# Recognition of a primosomal protein N' domain by a nanobody

The target is a primosomal protein N' 3' DNA-binding domain-containing protein from Rhizobiaceae.

Target sequence: MTEATALLVAAVKFKWQKDDKTYDYFIPNGLAPLVEVGRKVVVETARGETTVEVVSIKSESEKAQKTILRIVEPEVADEGEKA

Starting nanobody, numbered sequentially along the chain: EVQLQASGGGLVQAGGSLRLSCAASGRTSTILVMAWFRQAPGKEREFVTAIDLIYGRTSYTDSVKGRFTISRDNAKNTVYLEMNSLKPEDTAVYYCATDRELNYNLFRRRGGYDYWGQGTQVTVSS

Computed backbone of the complex, before any changes:
Amino acid sequence: MTEATALLVAAVKFKWQKDDKTYDYFIPNGLAPLVEVGRKVVVETARGETTVEVVSIKSESEKAQKTILRIVEPEVADEGEKA
Amino acid sequence: EVQLQASGGGLVQAGGSLRLSCAASGRTSTILVMAWFRQAPGKEREFVTAIDLIYGRTSYTDSVKGRFTISRDNAKNTVYLEMNSLKPEDTAVYYCATDRELNYNLFRRRGGYDYWGQGTQVTVSS
């Protein structure tokens, strides 16, 4: 694979974190249109599936190993405000 | 790496219009955000506008809202800045910038962009 990255990468922050460190997860192509900064998504961790927040999107990563499992659908409609 | 070429600047009377172009070359598939900054003589480089290349979301500094429009041409790896109702205070060197990371908290910050073009001069006479 010498082309540009086929998968985008989400940098996420866990709810329990007190620092600004982020963790990289691949975004599957089927989810790419749905994953954006501020979105809650589910990832697999050593303690099971965990909901995390996307804080940035990267075009490549040397650290990503696992993939986002699914998005968390928002329950509150956006009333025209931008996030 | 990524190289950026800004063009389209010139001299125009107040109330006039210009269209700037920022053409990207090199590893353009890694680019997720493109922005325009400007720098007047003796002043710091300031944010003008940005567009994310994934969702098409834009941000504008208040002084240009309604007058400037950022857009992109996916096929040409080029971003445009359409400037209308130009004012003498818009006089500056306009720089395009880009980054491999999309983070809306850094959208308006110079430090959010790793790659910069040489800039193109815009002069608005009164």

All structures and binding outcomes here are computational predictions, and none has been measured.

## The loops around target residues 56 to 60

Round 1 substitutes I54T, Y55G and L102P in the starting nanobody. Binder Ile54 rests against target Ile57, and Leu102 forms a backbone-to-backbone hydrogen bond with it. Binder Tyr55 touches target Glu36 and Ile57 and hydrogen-bonds to the Val35 backbone. The combination is predicted to weaken binding. No reliable pose emerges, but the smaller side chains probably sacrifice packing, and proline cannot donate a backbone hydrogen bond.

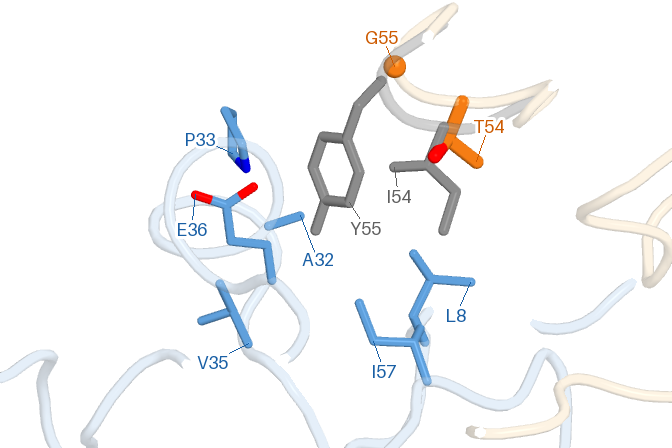
Y55G and I54T overlaid on the earlier pose near target Val35, Glu36 and Ile57, with old side chains gray, new ones orange and target residues blue. In every panel, a dashed line is a polar contact in that particular model; only those that persist from model to model count as bonds in the text.

Round 2 tries R100P and N103I in CDR3. Binder Arg100 pairs its backbone with target Ser59 and forms a salt bridge with Glu60, while binder Asn103 touches target Ser56. The variant comes out behind the starting design in the prediction. Its placement is uncertain, though proline removes the charge and may disturb the backbone pairing.

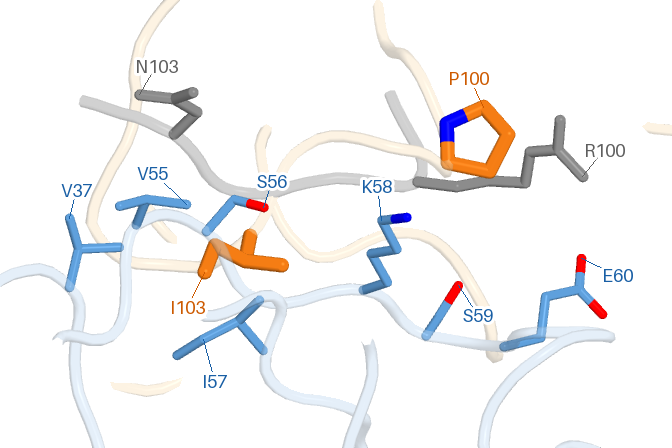
N103I and R100P overlaid on the earlier pose beside target Ser56, Ser59 and Glu60.

Round 3 combines S29Q with L102F. Binder Ser29 has no persistent contact, whereas Leu102 bonds to the backbone of target Ile57. The pair is predicted to be deleterious. Without a dependable structure, crowding by the phenyl ring is only a possibility.

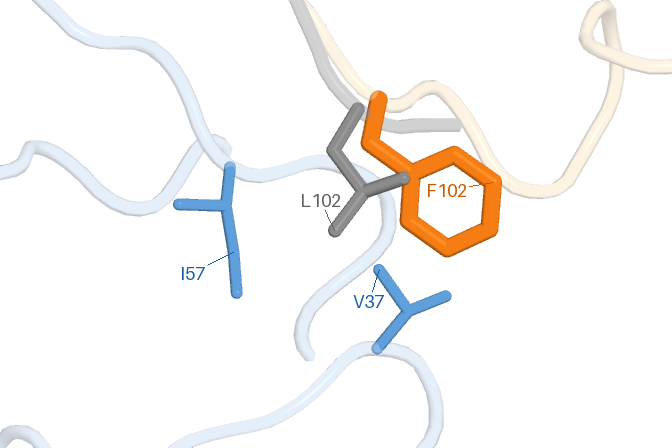
L102F with target Val37 and Ile57.

Round 4 makes L102S alone, at the same backbone partner of target Ile57. This variant is less likely to bind, by the model, and cannot be placed reliably. Serine can make the same backbone bond, so the leucine side chain probably matters too, perhaps by shielding that bond or shaping the loop.

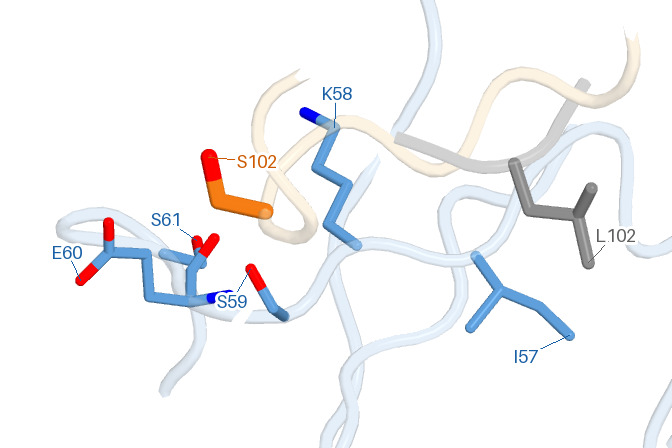
L102S overlaid on the earlier pose near target Ile57, Lys58 and Ser59.

## The CDR1 and CDR2 contacts

Round 5 pairs S29G, at a position without lasting contacts, with Y55L, which replaces the ring lying against target Glu36 and Ile57 and its bond to Val35. The substitutions are predicted to destabilize the complex. The geometry is unresolved: leucine may fit less well than a flat ring, or glycine may loosen CDR1.

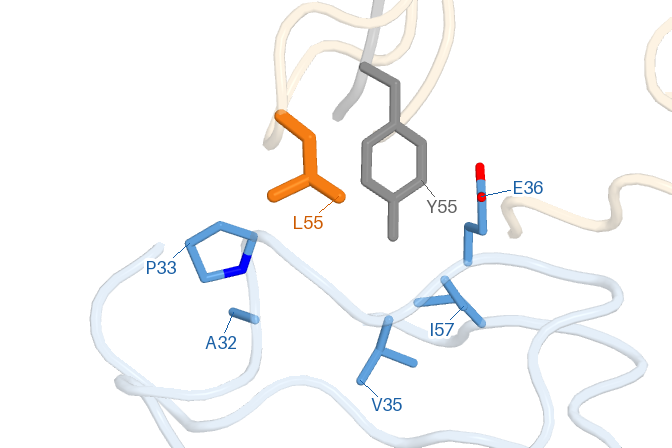
Y55L with target Val35, Glu36 and Ile57.

Round 6 introduces T30L and L32N. Binder Thr30 makes a backbone hydrogen bond with target Ser59, and binder Leu32 nestles among target Leu8, Ile57, Lys58 and Ser59. Predicted binding weakens, so the starting design remains the current lead. No trustworthy pose results, but polar asparagine seems a poor match for the hydrocarbon side chains of Leu8 and Ile57.

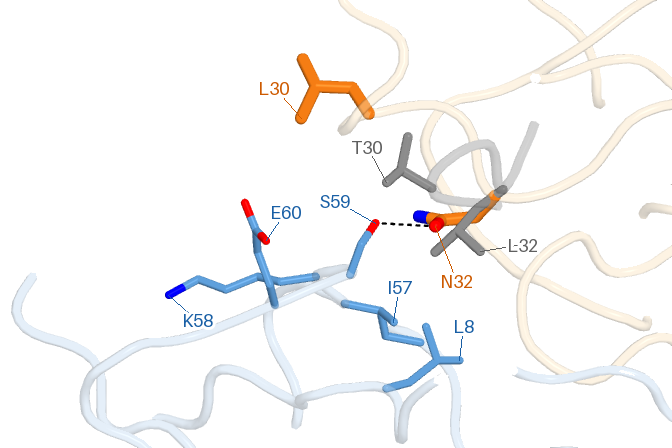
L32N and T30L with target Leu8, Ile57 and Ser59.

Round 7 makes Y55F, removing only the hydroxyl from the tyrosine that bonds to the backbone of target Val35. The substitution is predicted to strengthen binding and is carried forward. The hydrogen bond disappears, the ring still meets target Glu36 and Ile57, and binder Leu102 gains packing against Ile57. The ring appears to be the useful part; the hydroxyl's bond may not repay the cost of shedding water.

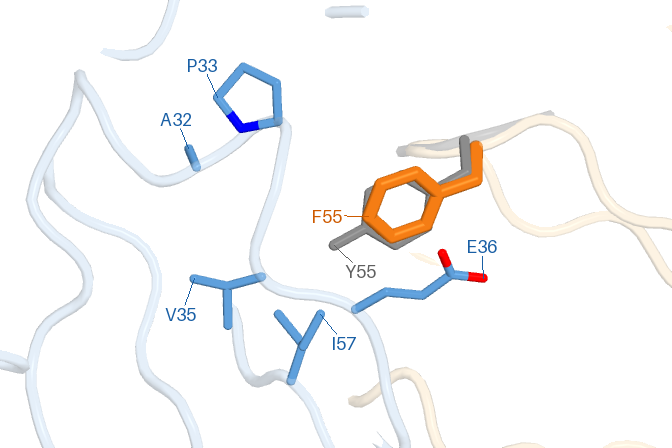
Y55F with target Val35, Glu36 and Ile57.

Round 8 adds S29K, L102F and Y104N to the current lead. Binder Ser29 has no regular partner, Leu102 bonds to and lies against target Ile57, and binder Tyr104 leans on target Val37. The variant falls far behind in the prediction, with no clear binding mode. The loss could reflect a poorly fitting ring at 102, reduced packing at 104, or both.

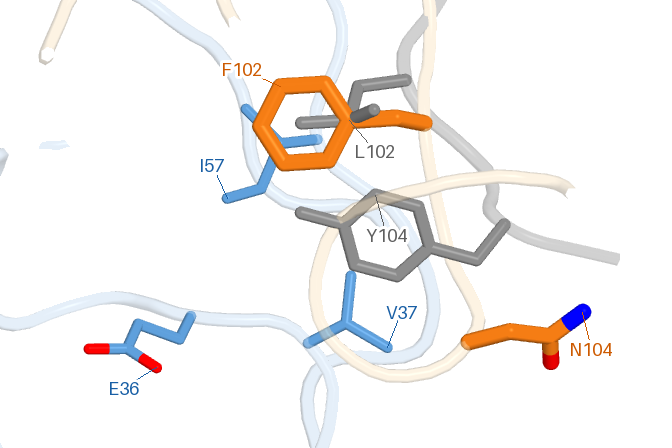
L102F and Y104N with target Glu36, Val37 and Ile57.

Round 9 tests R27S, T30S and L53I. Binder Arg27 forms a salt bridge with target Glu60, binder Thr30 bonds to target Ser59, and binder Leu53 makes no sustained contact. The set is predicted to weaken binding. New contacts cannot be assigned, but losing the charge pair is a plausible cause, since the other substitutions are conservative.

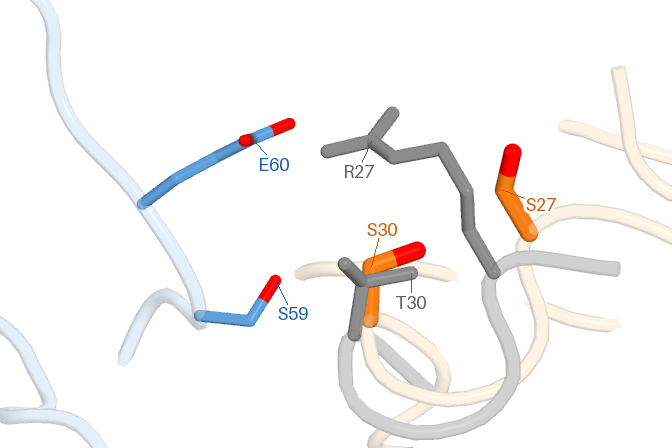
T30S and R27S with target Ser59 and Glu60.

Round 10 makes L32M alone, where the binder meets target Leu8 and residues 57 to 59. It is predicted to be strongly deleterious, and the pose becomes uncertain. Methionine is also hydrophobic, but longer, unbranched and more flexible, which suggests that this site depends on leucine's shape.

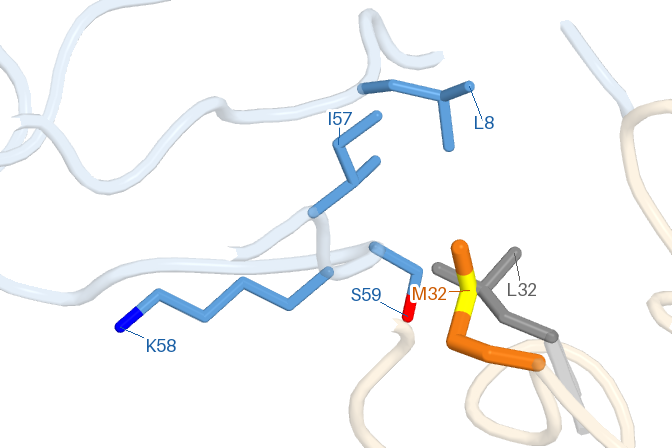
L32M with target Leu8, Ile57, Lys58 and Ser59.

## The surface around target Glu36 and Val37

Round 11 brings together F55D, R57K and N103W. Binder Phe55 lies against target Glu36 and Ile57, binder Arg57 forms a salt bridge with that glutamate, and binder Asn103 touches target Ser56. By the model, the variant is much less likely to bind. It has no convincing pose; aspartate may repel Glu36, and tryptophan may be too bulky beside Ser56.

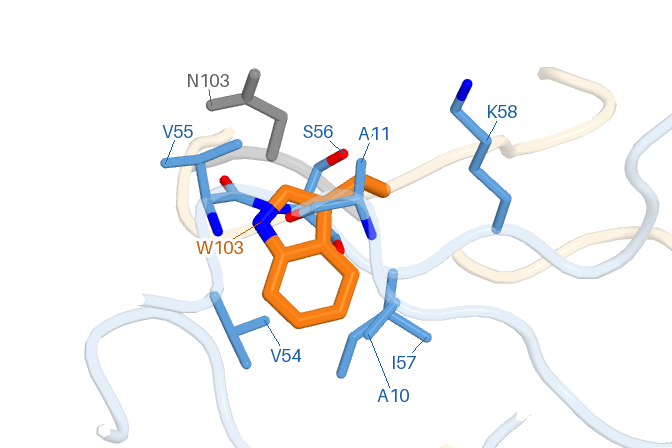
N103W overlaid on the earlier pose near target Val55, Ser56 and Ile57.

Round 12 substitutes G56D, Y104R and R109P. Of the binder residues replaced, only Tyr104 has a consistent contact, with target Val37. The combination is predicted to stabilize the complex and becomes the current lead. Arg104 keeps the Val37 packing and adds a salt bridge with target Glu53, while binder Asn103 loses its packing against target Ser56. Arginine's hydrocarbon stem and charged tip plausibly suit a valine near an acid, though the other substitutions may contribute through loop shape.

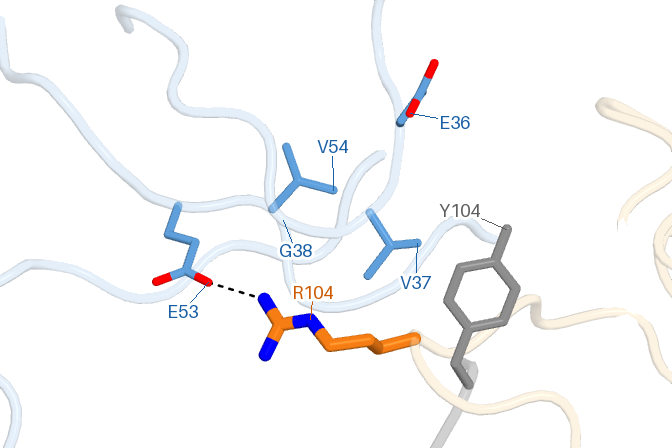
Y104R with target Val37, Gly38 and Glu53.

Round 13 applies L32Y and R104G, replacing the leucine beside target Leu8 and Ile57 and the arginine that reaches target Val37 and Glu53. Predicted binding weakens sharply. The arrangement is undetermined, but tyrosine may overfill the leucine's site, and glycine has no side chain to take over from arginine.

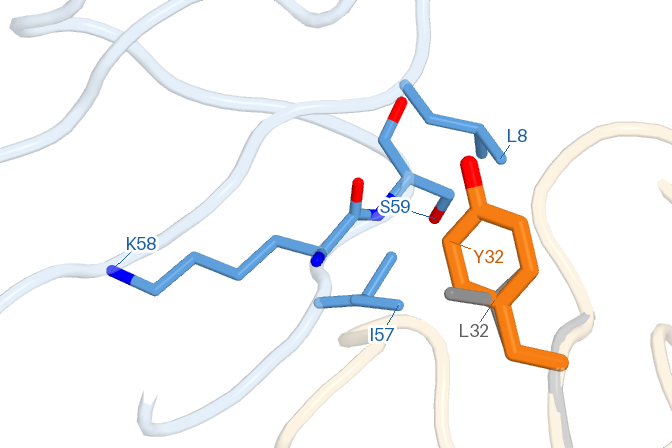
L32Y overlaid on the earlier pose among target Leu8, Ile57, Lys58 and Ser59.

Round 14 tries F55P, L102K and N103D. In the current lead, Phe55 touches target Glu36, Leu102 engages target Ile57, and Asn103 only grazes target Val37, Val55 and Ser56. The variant comes out far behind in the prediction and lacks a reliable pose. Removing the ring and bringing charges to a largely nonpolar patch could both be costly.

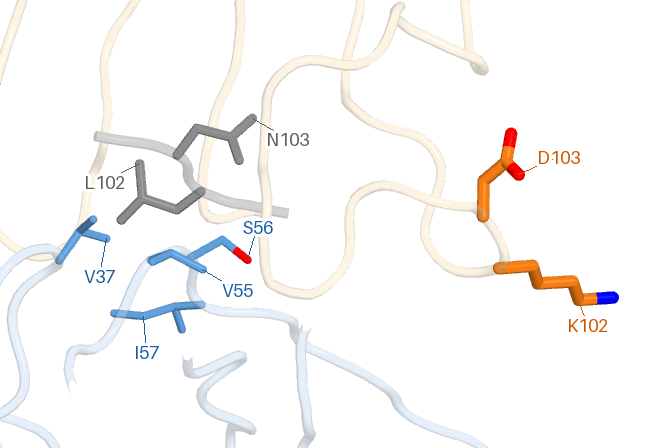
L102K and N103D overlaid on the earlier pose near target Val37, Ser56 and Ile57.

Round 15 combines L32P, L102F and R104K. Both binder leucines contact target Ile57, and Arg104 spans target Val37 and Glu53. The set is predicted to destabilize the complex greatly, leaving its contacts unclear. Lysine preserves the charge, so suspicion falls mainly on the leucines, each already sensitive to a lone substitution.

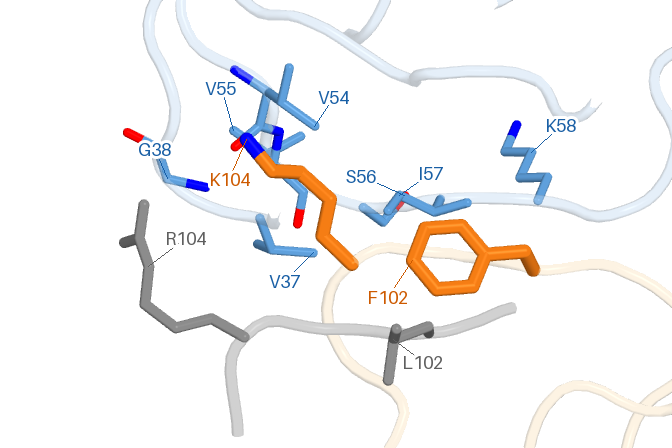
R104K and L102F overlaid on the earlier pose near target Val37, Gly38 and Ile57.

## CDR3 and its neighbors, from target Glu53 to Glu60

Round 16 makes R104W alone, replacing the partner of target Val37 and Glu53. The substitution is predicted to be deleterious. Tryptophan lies against target Val37 and Gly38 but forms no salt bridge. In this design, a broader aromatic surface apparently does not make up for the charge.

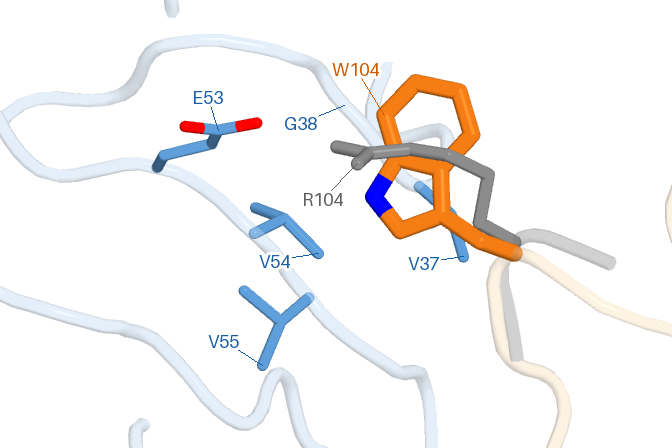
R104W with target Val37, Gly38 and Glu53.

Round 17 tests R100Y, at the residue that pairs with the backbone of target Ser59 and the charge of Glu60. The variant is less likely to bind, by the model. Tyrosine retains the backbone hydrogen bonding but loses the salt bridge, suggesting that the charge makes a contribution of its own.

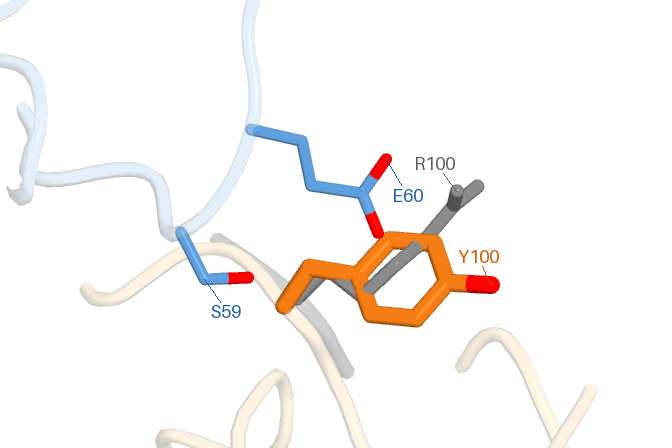
R100Y with target Ser59 and Glu60.

Round 18 introduces T30K, L32M and L102K. Binder Thr30 bonds to target Ser59 and by now also touches Glu60, while both leucines lie against target Ile57. Binding is predicted to be much weaker, and no dependable pose is found. L32M was strongly unfavorable alone and may suffice to explain this, so the lysines' effects are unknown.

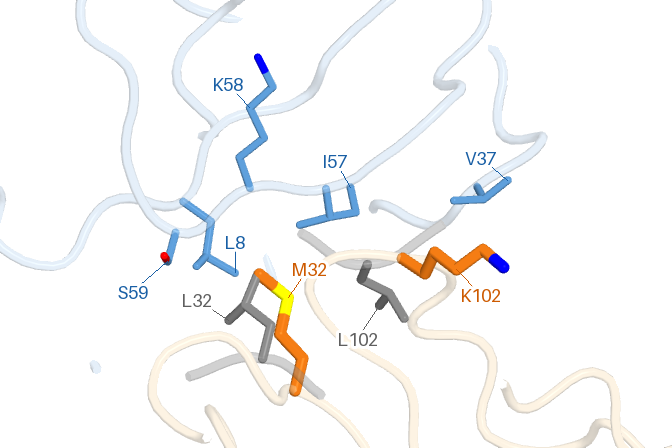
L32M and L102K with target Leu8, Val37 and Ile57.

Round 19 pairs N103S with F107R. Binder Asn103 only brushes target Val37, Val55 and Ser56, and binder Phe107 has no persistent contact. The variant comes out far ahead in the prediction, and both substitutions are kept. Ser103 remains just as peripheral, and Arg107 finds no regular partner. Elsewhere, binder Ile54 gains packing against target Leu8, and binder Arg104 loses its salt bridge with target Glu53. These contacts do not explain so large a gain; a change in how CDR3 folds is one possibility.

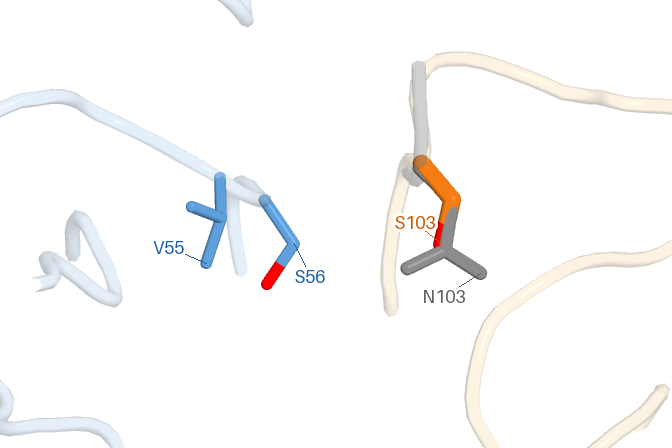
N103S with target Val55 and Ser56.

## The interface as a whole

The round 19 design is the best overall, with a confidently modelled interface and much stronger predicted binding than the start. It carries Y55F, G56D, N103S, Y104R, F107R and R109P.

Final sequence: EVQLQASGGGLVQAGGSLRLSCAASGRTSTILVMAWFRQAPGKEREFVTAIDLIFDRTSYTDSVKGRFTISRDNAKNTVYLEMNSLKPEDTAVYYCATDRELSRNLRRPRGGYDYWGQGTQVTVSS

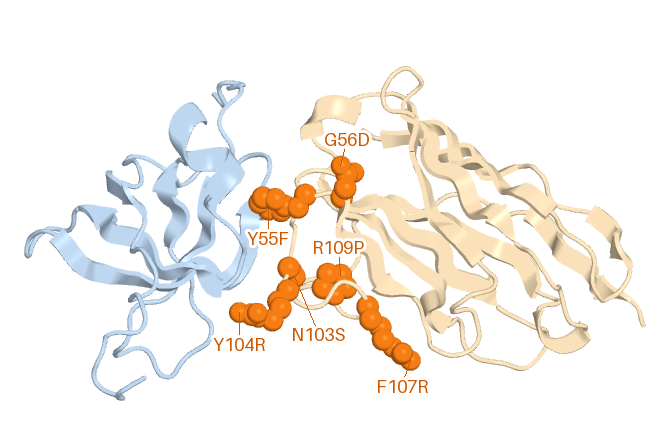
The whole final complex, with the target pale blue, the binder pale orange and side chains that differ from the start as orange spheres.

The predictions favor a closely fitted nonpolar center around target Leu8 and Ile57, supplied by binder Leu32, Ile54 and Leu102. Every variant that replaces either leucine falls behind. Beside them, position 55 does best with phenylalanine, whose ring finally rests on target Pro33 and Glu36. Binder residues 100 and 102 pair their backbones with target Ser59 and Ile57, supported by hydrogen bonds from binder Thr30 to target Ser59, Glu101 to target Ser56, and Arg110 to the backbone of target Asp20.

Around this center, the predictions favor arginines facing the target's acids: binder Arg27 and Arg100 at Glu60, and Arg57 at Glu36. Among these, only Arg100 is tested alone. Arginine also beats tryptophan at 104, although its salt bridge is absent from the final complex. Ser103 and Arg107 are favored as a pair, so positions with little direct contact deserve attention too.

The changes to avoid, by the model, are reshaping either leucine or making it polar, and removing the charge at 100. On the less direct evidence of combined substitutions, the predictions also disfavor losing the ring at 55, adding bulk at 103, and placing proline where the backbones pair.